Mutating an antibody Fv against a Vibrio MarR family transcriptional regulator

Target sequence: MKQSRLRDNHKPIYAILWLLERSGGPDKPVPSSTLANLIERSVMTYELNRKNYNRTCRTLVEHGMLARIRDSHNGRVFFNLTDKSREIAEQCFLDVFNMPLEAFLRGE

Starting Fv, with heavy chain (HC) and light chain (LC) each numbered sequentially: VH: EVHLQQSGPELVKPGASVKMSCKTSGYIFLYSDIHWMKQSHGKSLEWIGGINLSFRLKTYNQKFKVRATLTVGRSSSTAYMDLRSLTSEDSAVYYCVRIDEYDDPLPGVWGAGTTVTVSS VL: DIVLTQSPGSLTVSLGQRATISCRASESISDDGYKNLHWYQQKPGQSPKLLIYRASNLAFGIPARFNGSGSGTDFALTINPVEADDVATYFCQQSFQSPLTFGGGTKLEIK

The predicted pose of the binder on its target:
């Protein structure tokens, strides 16, 4: 039975972006494909539907919760957290992974 | 320059397990993934799954999820695939592919493959 | 799963002629103009070799006689002129949606 993942679509997005920001630096926008792949690996028991993910990201951009950057050379789309989503991103990480960042990086 | 070194060929009996390795060289970046592909003789490729080297986060093709396990030895820069409950249909070449997705274009570097033969 | 349908399954051409291989996806694999379709060449006994990435970009070291085109659901690989070294099987692959999937392959032979 398919449930809860659809109701909490934003939390995995913020959780993974926060993880990457704290691991790779806040000035490094994340490719949309990388974000989708890491969400699928971290929180999904089923394949992530890419069209639904794209729709969710568009909605979050429209509400000021994601910053969208498009590379004009190759058309790649990247995302960053905004100040609004950063306010809740650490809590979203805790909700998704049920552990603090330091423990997650240690592999515990 | 990225290179992949895959473990040697395996000859096993039905019902057995095989664990194959894929050692990657070059810098390991935050978004470096190893993917595993199966190719039966004369056929196309099937994606088995992928693992992120930095976070050890993994995704499986549902077709293989019950019988495959992907792991990483960080200190050795080696990815592993354990494939269980083998049948003759698992006889194939298994490729590892390293994809570094952050920098475009990164279409992947392929290993030479590990041949698995399942025979009675 | 996104199904990639290649045609033809096999193709025999004379040296110097044009070969065209099509790949059709069961749903769009373009994402805001970003084309998630790649082409590989595989010779017997070898691992696949990347030819074209993101539909139309030549991989490093690939001759300009290889050309990729298409968007959405319809993609093509063109080899012009065909040379003897091109005898191989060609696969398309999509990276839009998990699971990653490949076309069934097109075997190119020379008369």
């Amino acid at each position: 039975m398919k449930q809860s993942r659809l109701r909490d679509n934003h939390k995995p997005i913020y959780a993974i972006l926060w993880l990457l920001e704290r691991s790779g630096g806040p000035d490094k926008p994340v490719p949309s494909s990388t974000l989708a792949n890491l969400i699928e690996r971290s929180v999904m028991t089923y394949e992530l539907n890419r069209k639904n993910y794209n729709r969710t990201c568009r909605t979050l951009v429209e509400h000021g919760m994601l910053a969208r950057i498009r590379d004009s050379h190759n058309g790649r789309v990247f995302f960053n957290l905004t100040d609004k989503s950063r306010e809740i991103a650490e809590q979203c990480f805790l909700d998704v992974f049920n552990m603090p960042l330091e423990a997650f990086l240690r592999g515990e | 320059e990225v290179h992949l070194q895959q473990s040697g060929p395996e000859l096993v009996k039905p019902g057995a397990s095989v664990k194959m390795s894929c050692k990657t060289s070059g810098y390991i970046f935050l978004y470096s993934d190893i993917h595993w592909m199966k190719q039966s003789h004369g056929k196309s490729l099937e994606w088995i799954g992928g693992i992120n080297l930095s976070f050890r986060l993994k995704t499986y093709n549902q077709k293989f999820k019950v019988r495959a396990t992907l792991t990483v030895g960080r200190s050795s820069s080696t990815a592993y695939m354990d494939l269980r409950s083998l049948t003759s249909e698992d006889s194939a070449v298994y490729y590892c592919v390293r994809i570094d997705e952050y920098d475009d274009p990164l279409p992947g570097v392929w290993g030479a493959g590990t041949t698995v033969t399942v025979s009675s | 799963d996104i199904v990639l349908t290649q045609s033809p399954g096999s193709l025999t051409v004379s040296l110097g002629q044009r070969a065209t291989i099509s790949c059709r996806a069961s749903e769009s694999i373009s994402d805001d103009g970003y084309k998630n379709l790649h082409w590989y060449q595989q010779k017997p006994g070898q691992s696949p070799k990347l030819l074209i990435y993101r539909a139309s970009n030549l991989a490093f070291g690939i001759p300009a006689r290889f050309n990729g085109s298409g968007s959405g659901t319809d993609f093509a690989l063109t080899i012009n002129p065909v040379e003897a070294d091109d005898v191989a099987t060609y696969f398309c692959q999509q990276s839009f949606q998990s699971p990653l999937t490949f076309g069934g392959g097109t075997k190119l032979e020379i008369k």

Every structure and binding effect described here is predicted by computation, not measured.

1. HC Phe29 has no steady target contact, while HC Leu57 packs against target Arg41, Ser42 and Phe104. Does mutating phenylalanine 29 to tyrosine and leucine 57 to valine leave affinity intact? Prediction: No, it drops sharply, and no reliable pose emerges. Valine may be too short to reach Phe104, though either mutation could be responsible. The starting Fv remains the working design.

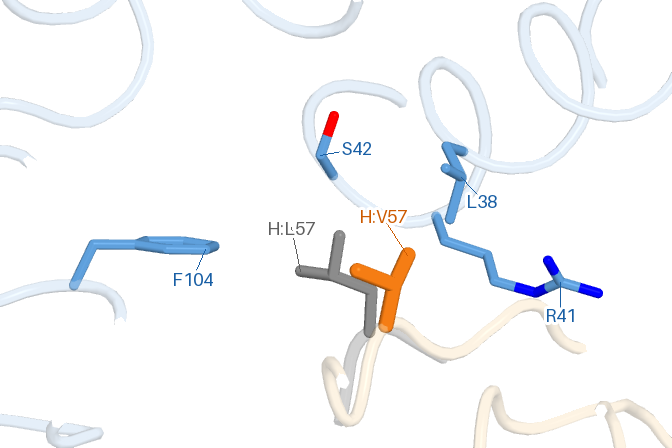
HC leucine 57 to valine, overlaid on the earlier pose near target Leu38, Arg41, Ser42 and Phe104, with the old side chain gray, the new one orange and target residues blue. Dashes in these pictures mark polar contacts in a single prediction; a bond that most other predictions lack is treated as absent in the text.

2. HC Tyr102 rests on target Lys28 and Pro31, hydrogen-bonds to the Pro29 backbone, and bonds to Arg76 through its own backbone. Should tyrosine 102 to aspartate go into the affinity-maturation round? Prediction: No; it seems to undermine binding severely. The complex cannot be placed with confidence, probably because a small, charged side chain cannot replace a ring lying against this proline-rich loop.

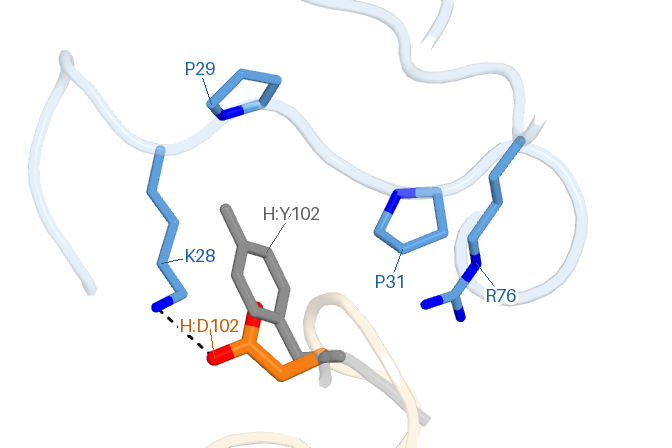
HC tyrosine 102 to aspartate, with target Lys28, Pro29, Pro31 and Arg76.

3. HC Tyr31 packs against target Leu20 and Thr34. Is binding diminished in the tyrosine 31 to asparagine variant? Prediction: Yes, greatly, and the pose is uncertain. Asparagine presumably offers too little nonpolar surface to cover these residues.

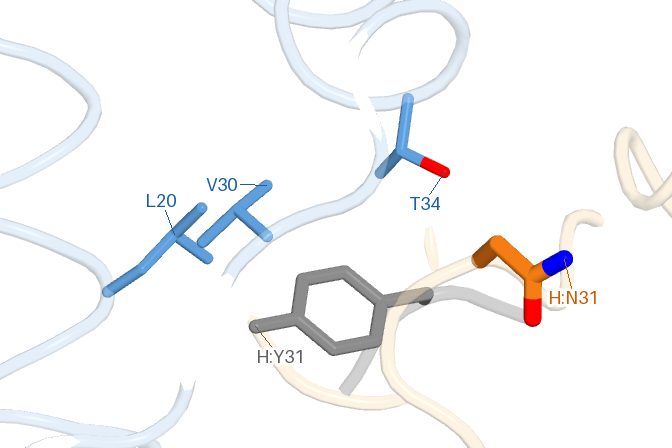
HC tyrosine 31 to asparagine, with target Leu20, Val30 and Thr34.

4. LC Asp32 forms a salt bridge with target Arg68, and LC Tyr34 leans on target Arg76. Does mutating aspartate 32 to threonine and tyrosine 34 to arginine preserve affinity? Prediction: No, it falls steeply, with no dependable pose. Removing an acid and adding a base probably suits this arginine-rich surface poorly, but the two effects cannot be separated.

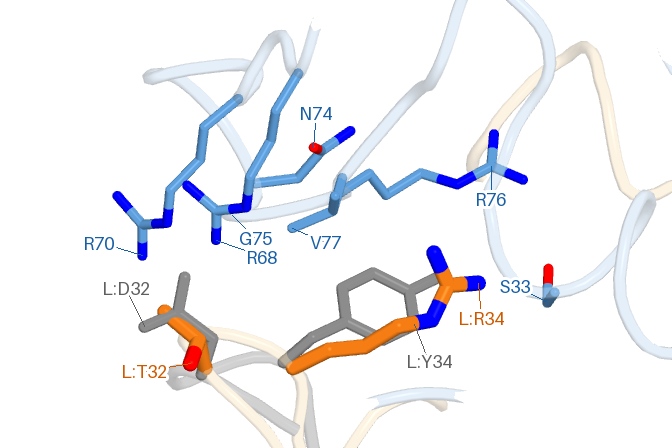
LC aspartate 32 to threonine and tyrosine 34 to arginine, overlaid on the earlier pose near target Arg68, Arg70 and Arg76.

5. HC Asp104 hydrogen-bonds to target Asn74 and touches Arg76. LC Phe96 lies against target Arg50 and bonds to it through its own backbone. Should aspartate 104 to glycine and phenylalanine 96 to glycine go into the maturation round? Prediction: No; together they seem to weaken binding badly, leaving the pose unresolved. Two glycines remove side-chain contacts and may also loosen both loops.

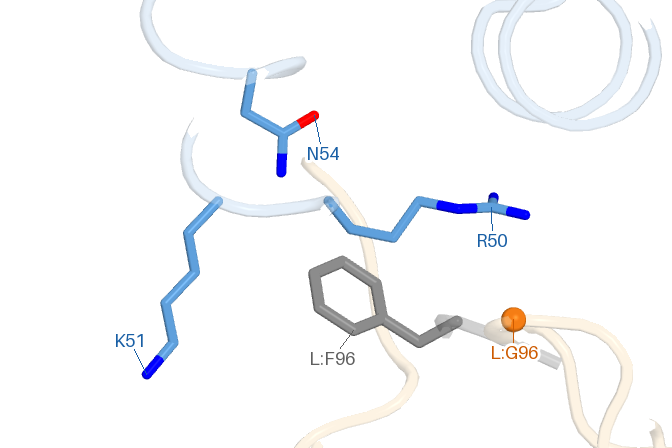
LC phenylalanine 96 to glycine, with target Arg50, Lys51 and Asn54.

6. LC Tyr34 packs on target Arg76, while LC Asn36 has no steady partner. Is binding diminished in the variant with tyrosine 34 to glutamate and asparagine 36 to aspartate? Prediction: No; it is enhanced. Glu34 packs against target Arg76 and Val77 and hydrogen-bonds to the Val77 backbone. Asp36 forms a salt bridge with target Arg50, and LC Asp31 gains one with target Arg58. Better charge matching plausibly outweighs the loss of HC hydrogen bonds to the target backbone at Arg41 and Thr45. This variant becomes the working design.

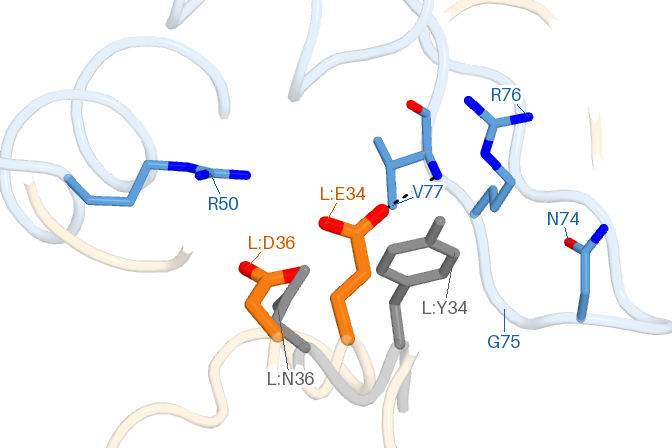
LC tyrosine 34 to glutamate and asparagine 36 to aspartate, with target Arg50, Arg76 and Val77.

7. LC Asp36 now pairs with target Arg50. Does aspartate 36 to glycine leave affinity intact? Prediction: Yes, it is about the same, although the salt bridge disappears. This suggests that the previous gain owes more to LC Glu34. The working design keeps Asp36.

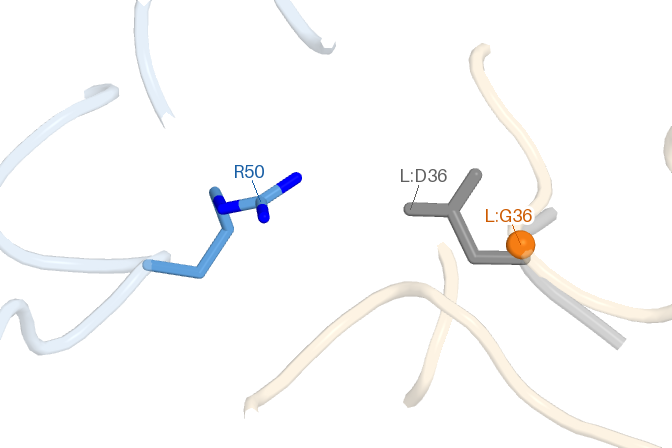
LC aspartate 36 to glycine, with target Arg50.

8. HC Ile51 only grazes target Arg41. Should isoleucine 51 to leucine go into the maturation round? Prediction: Optional; binding seems essentially unaffected. Leucine makes the same glancing contact, so the position probably contributes little directly. Ile51 stays.

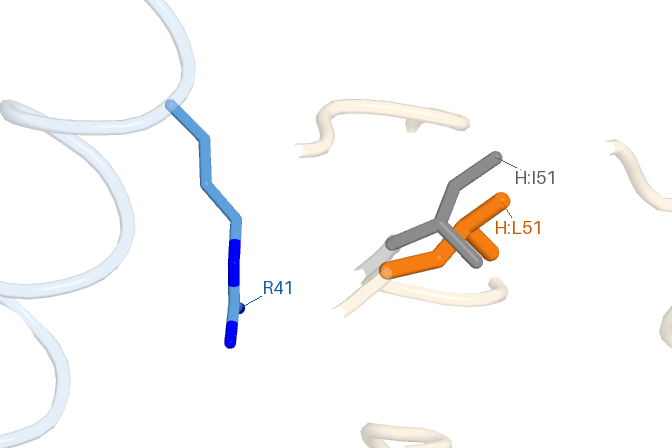
HC isoleucine 51 to leucine, with target Arg41.

9. In the working design, HC Leu57 contacts target Arg41 and Phe104. Is binding diminished in the leucine 57 to isoleucine variant? Prediction: Yes, severely. Isoleucine touches Arg41 and Ser42 but loses Phe104, and LC Asp1 ends up near the like-charged target Glu47. Like valine, isoleucine branches close to the backbone, which may keep it from reaching into this hydrophobic patch.

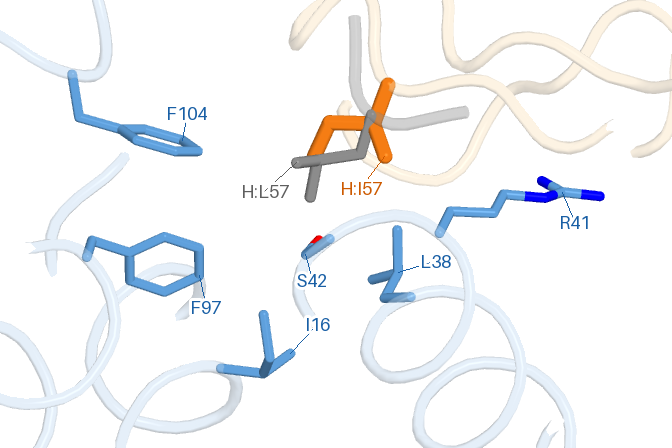
HC leucine 57 to isoleucine, with target Arg41, Ser42, Phe97 and Phe104.

10. HC Leu57 still sits against target Arg41 and Phe104. Does leucine 57 to tryptophan leave affinity intact? Prediction: No, affinity actually increases. Tryptophan keeps both contacts and adds target Ile16, Leu38, Ser42 and Phe97. Its broad ring appears to fill the patch better, even though HC Asn52 and Phe55 each give up a contact. Trp57 joins the working design.

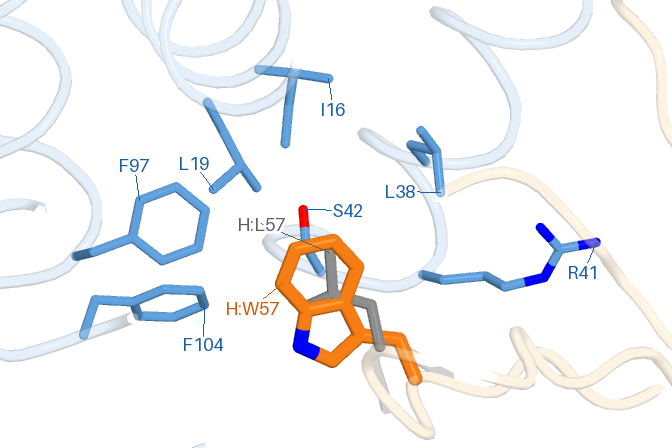
HC leucine 57 to tryptophan, with target Ile16, Leu38, Arg41, Ser42, Phe97 and Phe104.

11. LC Asp31 packs and hydrogen-bonds with target Asn54 and forms a salt bridge with Arg58. Should aspartate 31 to glutamate go into the maturation round? Prediction: No; it seems to undermine binding. Glutamate retains the hydrogen bond but loses the packing and the salt bridge. The charge is unchanged, so the extra length probably misplaces the carboxylate.

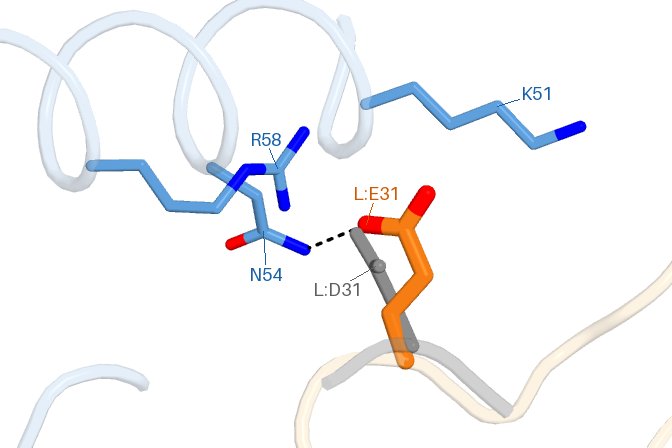
LC aspartate 31 to glutamate, with target Lys51, Asn54 and Arg58.

12. HC Thr59 touches target Glu40. HC Glu101 hydrogen-bonds to target Ser33 and Asn37, packs on Thr34, and bonds to Arg76 through its own backbone. Is binding diminished in the variant with threonine 59 to tyrosine and glutamate 101 to tyrosine? Prediction: Yes, diminished. Tyr59 packs and hydrogen-bonds with Arg41. Tyr101 lies against Thr34 and Asn37, trading its three earlier hydrogen bonds for a backbone bond to Thr34. That trade may be costly, though neither mutation is tested alone.

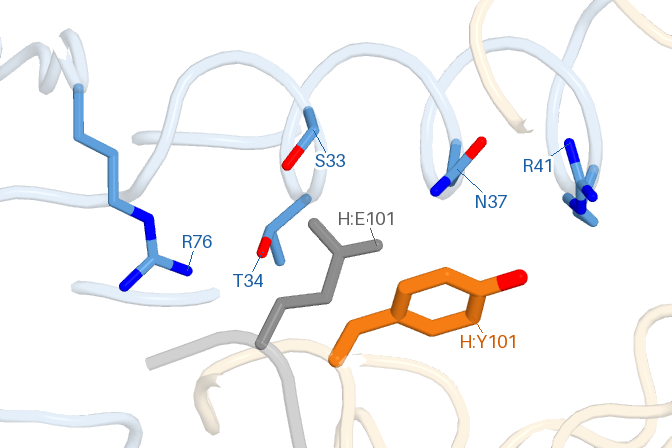
HC glutamate 101 to tyrosine, with target Ser33, Thr34, Asn37 and Arg76.

13. HC Trp57 covers target Ile16, Leu38, Arg41, Ser42, Phe97 and Phe104. Does tryptophan 57 to aspartate leave affinity intact? Prediction: No, it plummets, and no trustworthy pose remains. Despite the nearby Arg41, this site seems to need nonpolar bulk, and burying a charge there would be expensive.

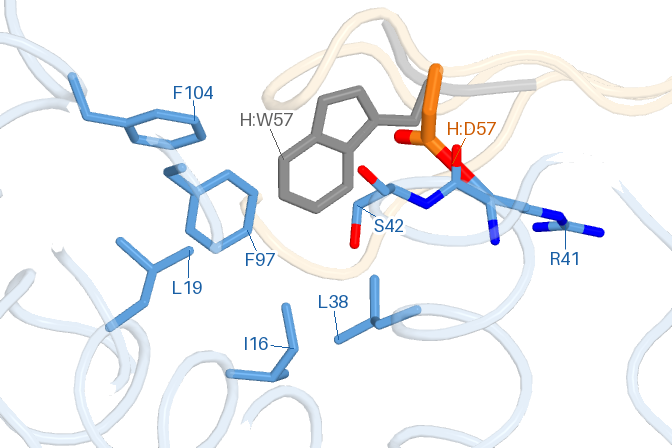
HC tryptophan 57 to aspartate, with target Ile16, Leu38, Arg41, Phe97 and Phe104.

14. HC Ser54 just brushes target Glu108. Should serine 54 to aspartate go into the maturation round? Prediction: No; it seems to weaken binding. Aspartate finds no steady partner, and HC Tyr102 loses its packing on target Pro29. Repulsion from Glu108 is possible, but the contacts give no clear explanation.

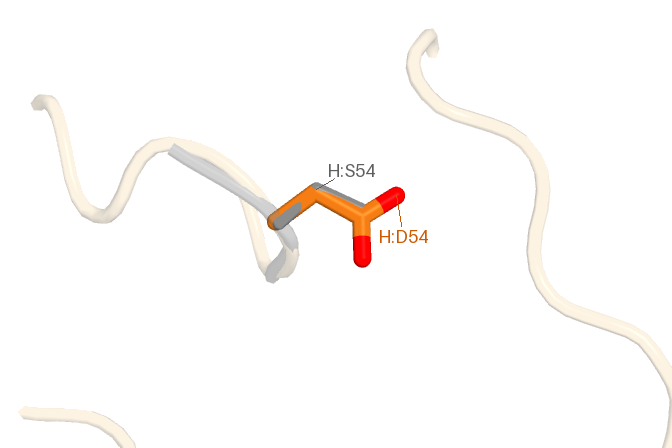
HC serine 54 to aspartate, with no target residue near enough to draw.

15. HC Asp33 forms a salt bridge with target Arg41. Is binding diminished in the aspartate 33 to glutamate variant? Prediction: No; it is enhanced. The bridge persists, and HC Thr59 now packs and hydrogen-bonds with Arg41, although HC Trp57 loses target Leu38. The longer acid may hold the arginine where its neighbours can engage it better. Glu33 enters the working design.

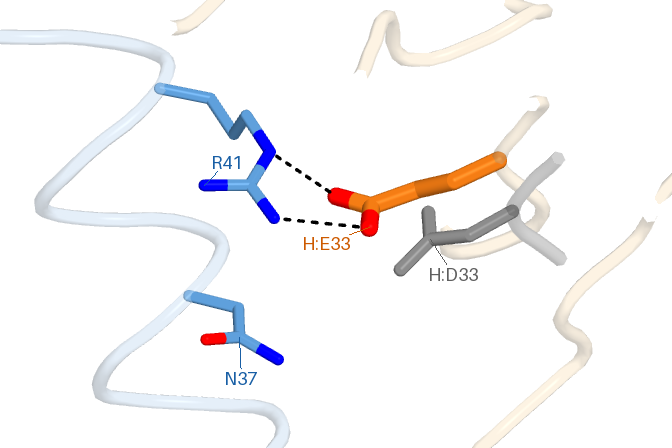
HC aspartate 33 to glutamate, with target Asn37 and Arg41.

16. HC Asp104 hydrogen-bonds to target Asn74 and pairs with Arg76, but also lies near the like-charged Asp71. Does aspartate 104 to leucine leave affinity intact? Prediction: Yes, it is roughly unchanged. Leucine makes no steady contact, so relief from repulsion may offset the lost bonds. The setback in variant 5 may therefore stem from losing LC Phe96 or from glycine's flexibility. Asp104 stays.

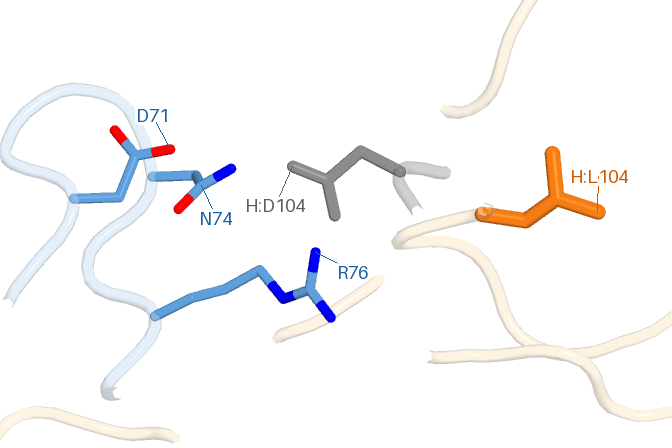
HC aspartate 104 to leucine, with target Asp71, Asn74 and Arg76.

17. LC Ser98 hydrogen-bonds to target Glu40 and touches Glu47. Should serine 98 to tyrosine go into the maturation round? Prediction: No; it seems to undermine binding. Tyrosine packs against target Asn37, Glu40 and Arg41 and hydrogen-bonds to Arg41. However, serine's hydrogen bond and Glu47 contact vanish, and HC Thr59 loses Glu40. The ring may crowd a spot better suited to a small hydroxyl.

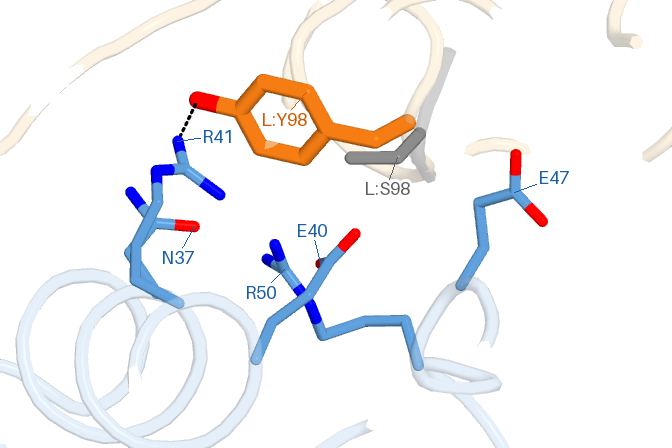
LC serine 98 to tyrosine, with target Asn37, Glu40, Arg41 and Glu47.

18. LC Asp31 engages target Asn54 and Arg58, while LC Asp32 forms salt bridges with target Arg68 and Arg70. Is binding diminished in the variant with aspartate 31 to asparagine and aspartate 32 to glutamate? Prediction: Yes, diminished. Asn31 still packs on Asn54 but only hydrogen-bonds to Arg58. Glu32 bridges Arg58 and Arg68, holding Arg70 only through its own backbone. One acid now does the work of two, which may explain the decline, though neither mutation can be blamed alone.

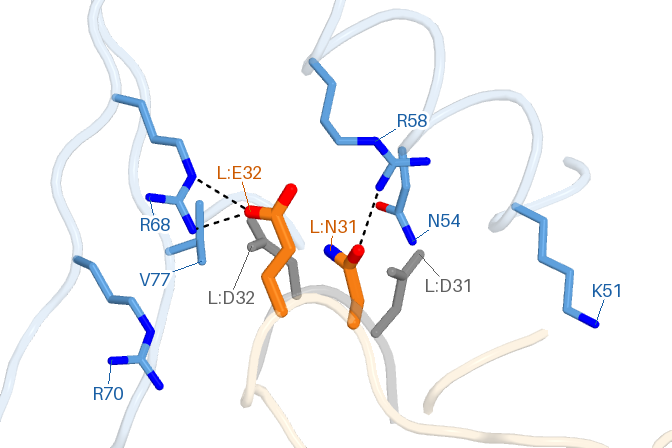
LC aspartate 31 to asparagine and aspartate 32 to glutamate, with target Asn54, Arg58, Arg68 and Arg70.

The best design overall is variant 15. It carries HC aspartate 33 to glutamate and leucine 57 to tryptophan, plus LC tyrosine 34 to glutamate and asparagine 36 to aspartate. It has a confidently modelled interface and is predicted to bind far better than the starting Fv.

Final sequence: VH: EVHLQQSGPELVKPGASVKMSCKTSGYIFLYSEIHWMKQSHGKSLEWIGGINLSFRWKTYNQKFKVRATLTVGRSSSTAYMDLRSLTSEDSAVYYCVRIDEYDDPLPGVWGAGTTVTVSS VL: DIVLTQSPGSLTVSLGQRATISCRASESISDDGEKDLHWYQQKPGQSPKLLIYRASNLAFGIPARFNGSGSGTDFALTINPVEADDVATYFCQQSFQSPLTFGGGTKLEIK

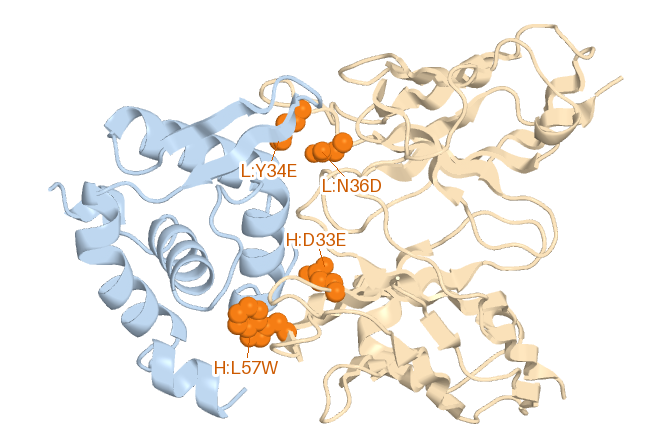
The final complex, with the target pale blue, the binder pale orange and the side chains that differ from the start as orange spheres.

On the heavy chain, the predictions favor tryptophan at 57, filling the patch around target Ile16, Phe97 and Phe104, and glutamate at 33, pairing with target Arg41. They also favor keeping tyrosines at HC 31 and 102 against the target's nonpolar surface around Pro26, and probably HC Glu101 for its hydrogen bonds.

On the light chain, they favor acids facing the target's arginines: Asp31 for Arg58, Asp32 for Arg68 and Arg70, and Glu34, which in the final model pairs with Arg50 and packs on Arg76. LC 98 suits a small serine, and LC Phe96 is probably worth keeping. LC 36, HC 51 and HC 104 each tolerate the single substitution tried there.

The predictions argue against isoleucine, aspartate and probably valine at HC 57, small polar replacements for the two HC tyrosines, aspartate at HC 54, and probably added positive charge at LC 34. Length matters as well as charge: glutamate is favored over aspartate at HC 33, and the reverse holds at LC 31.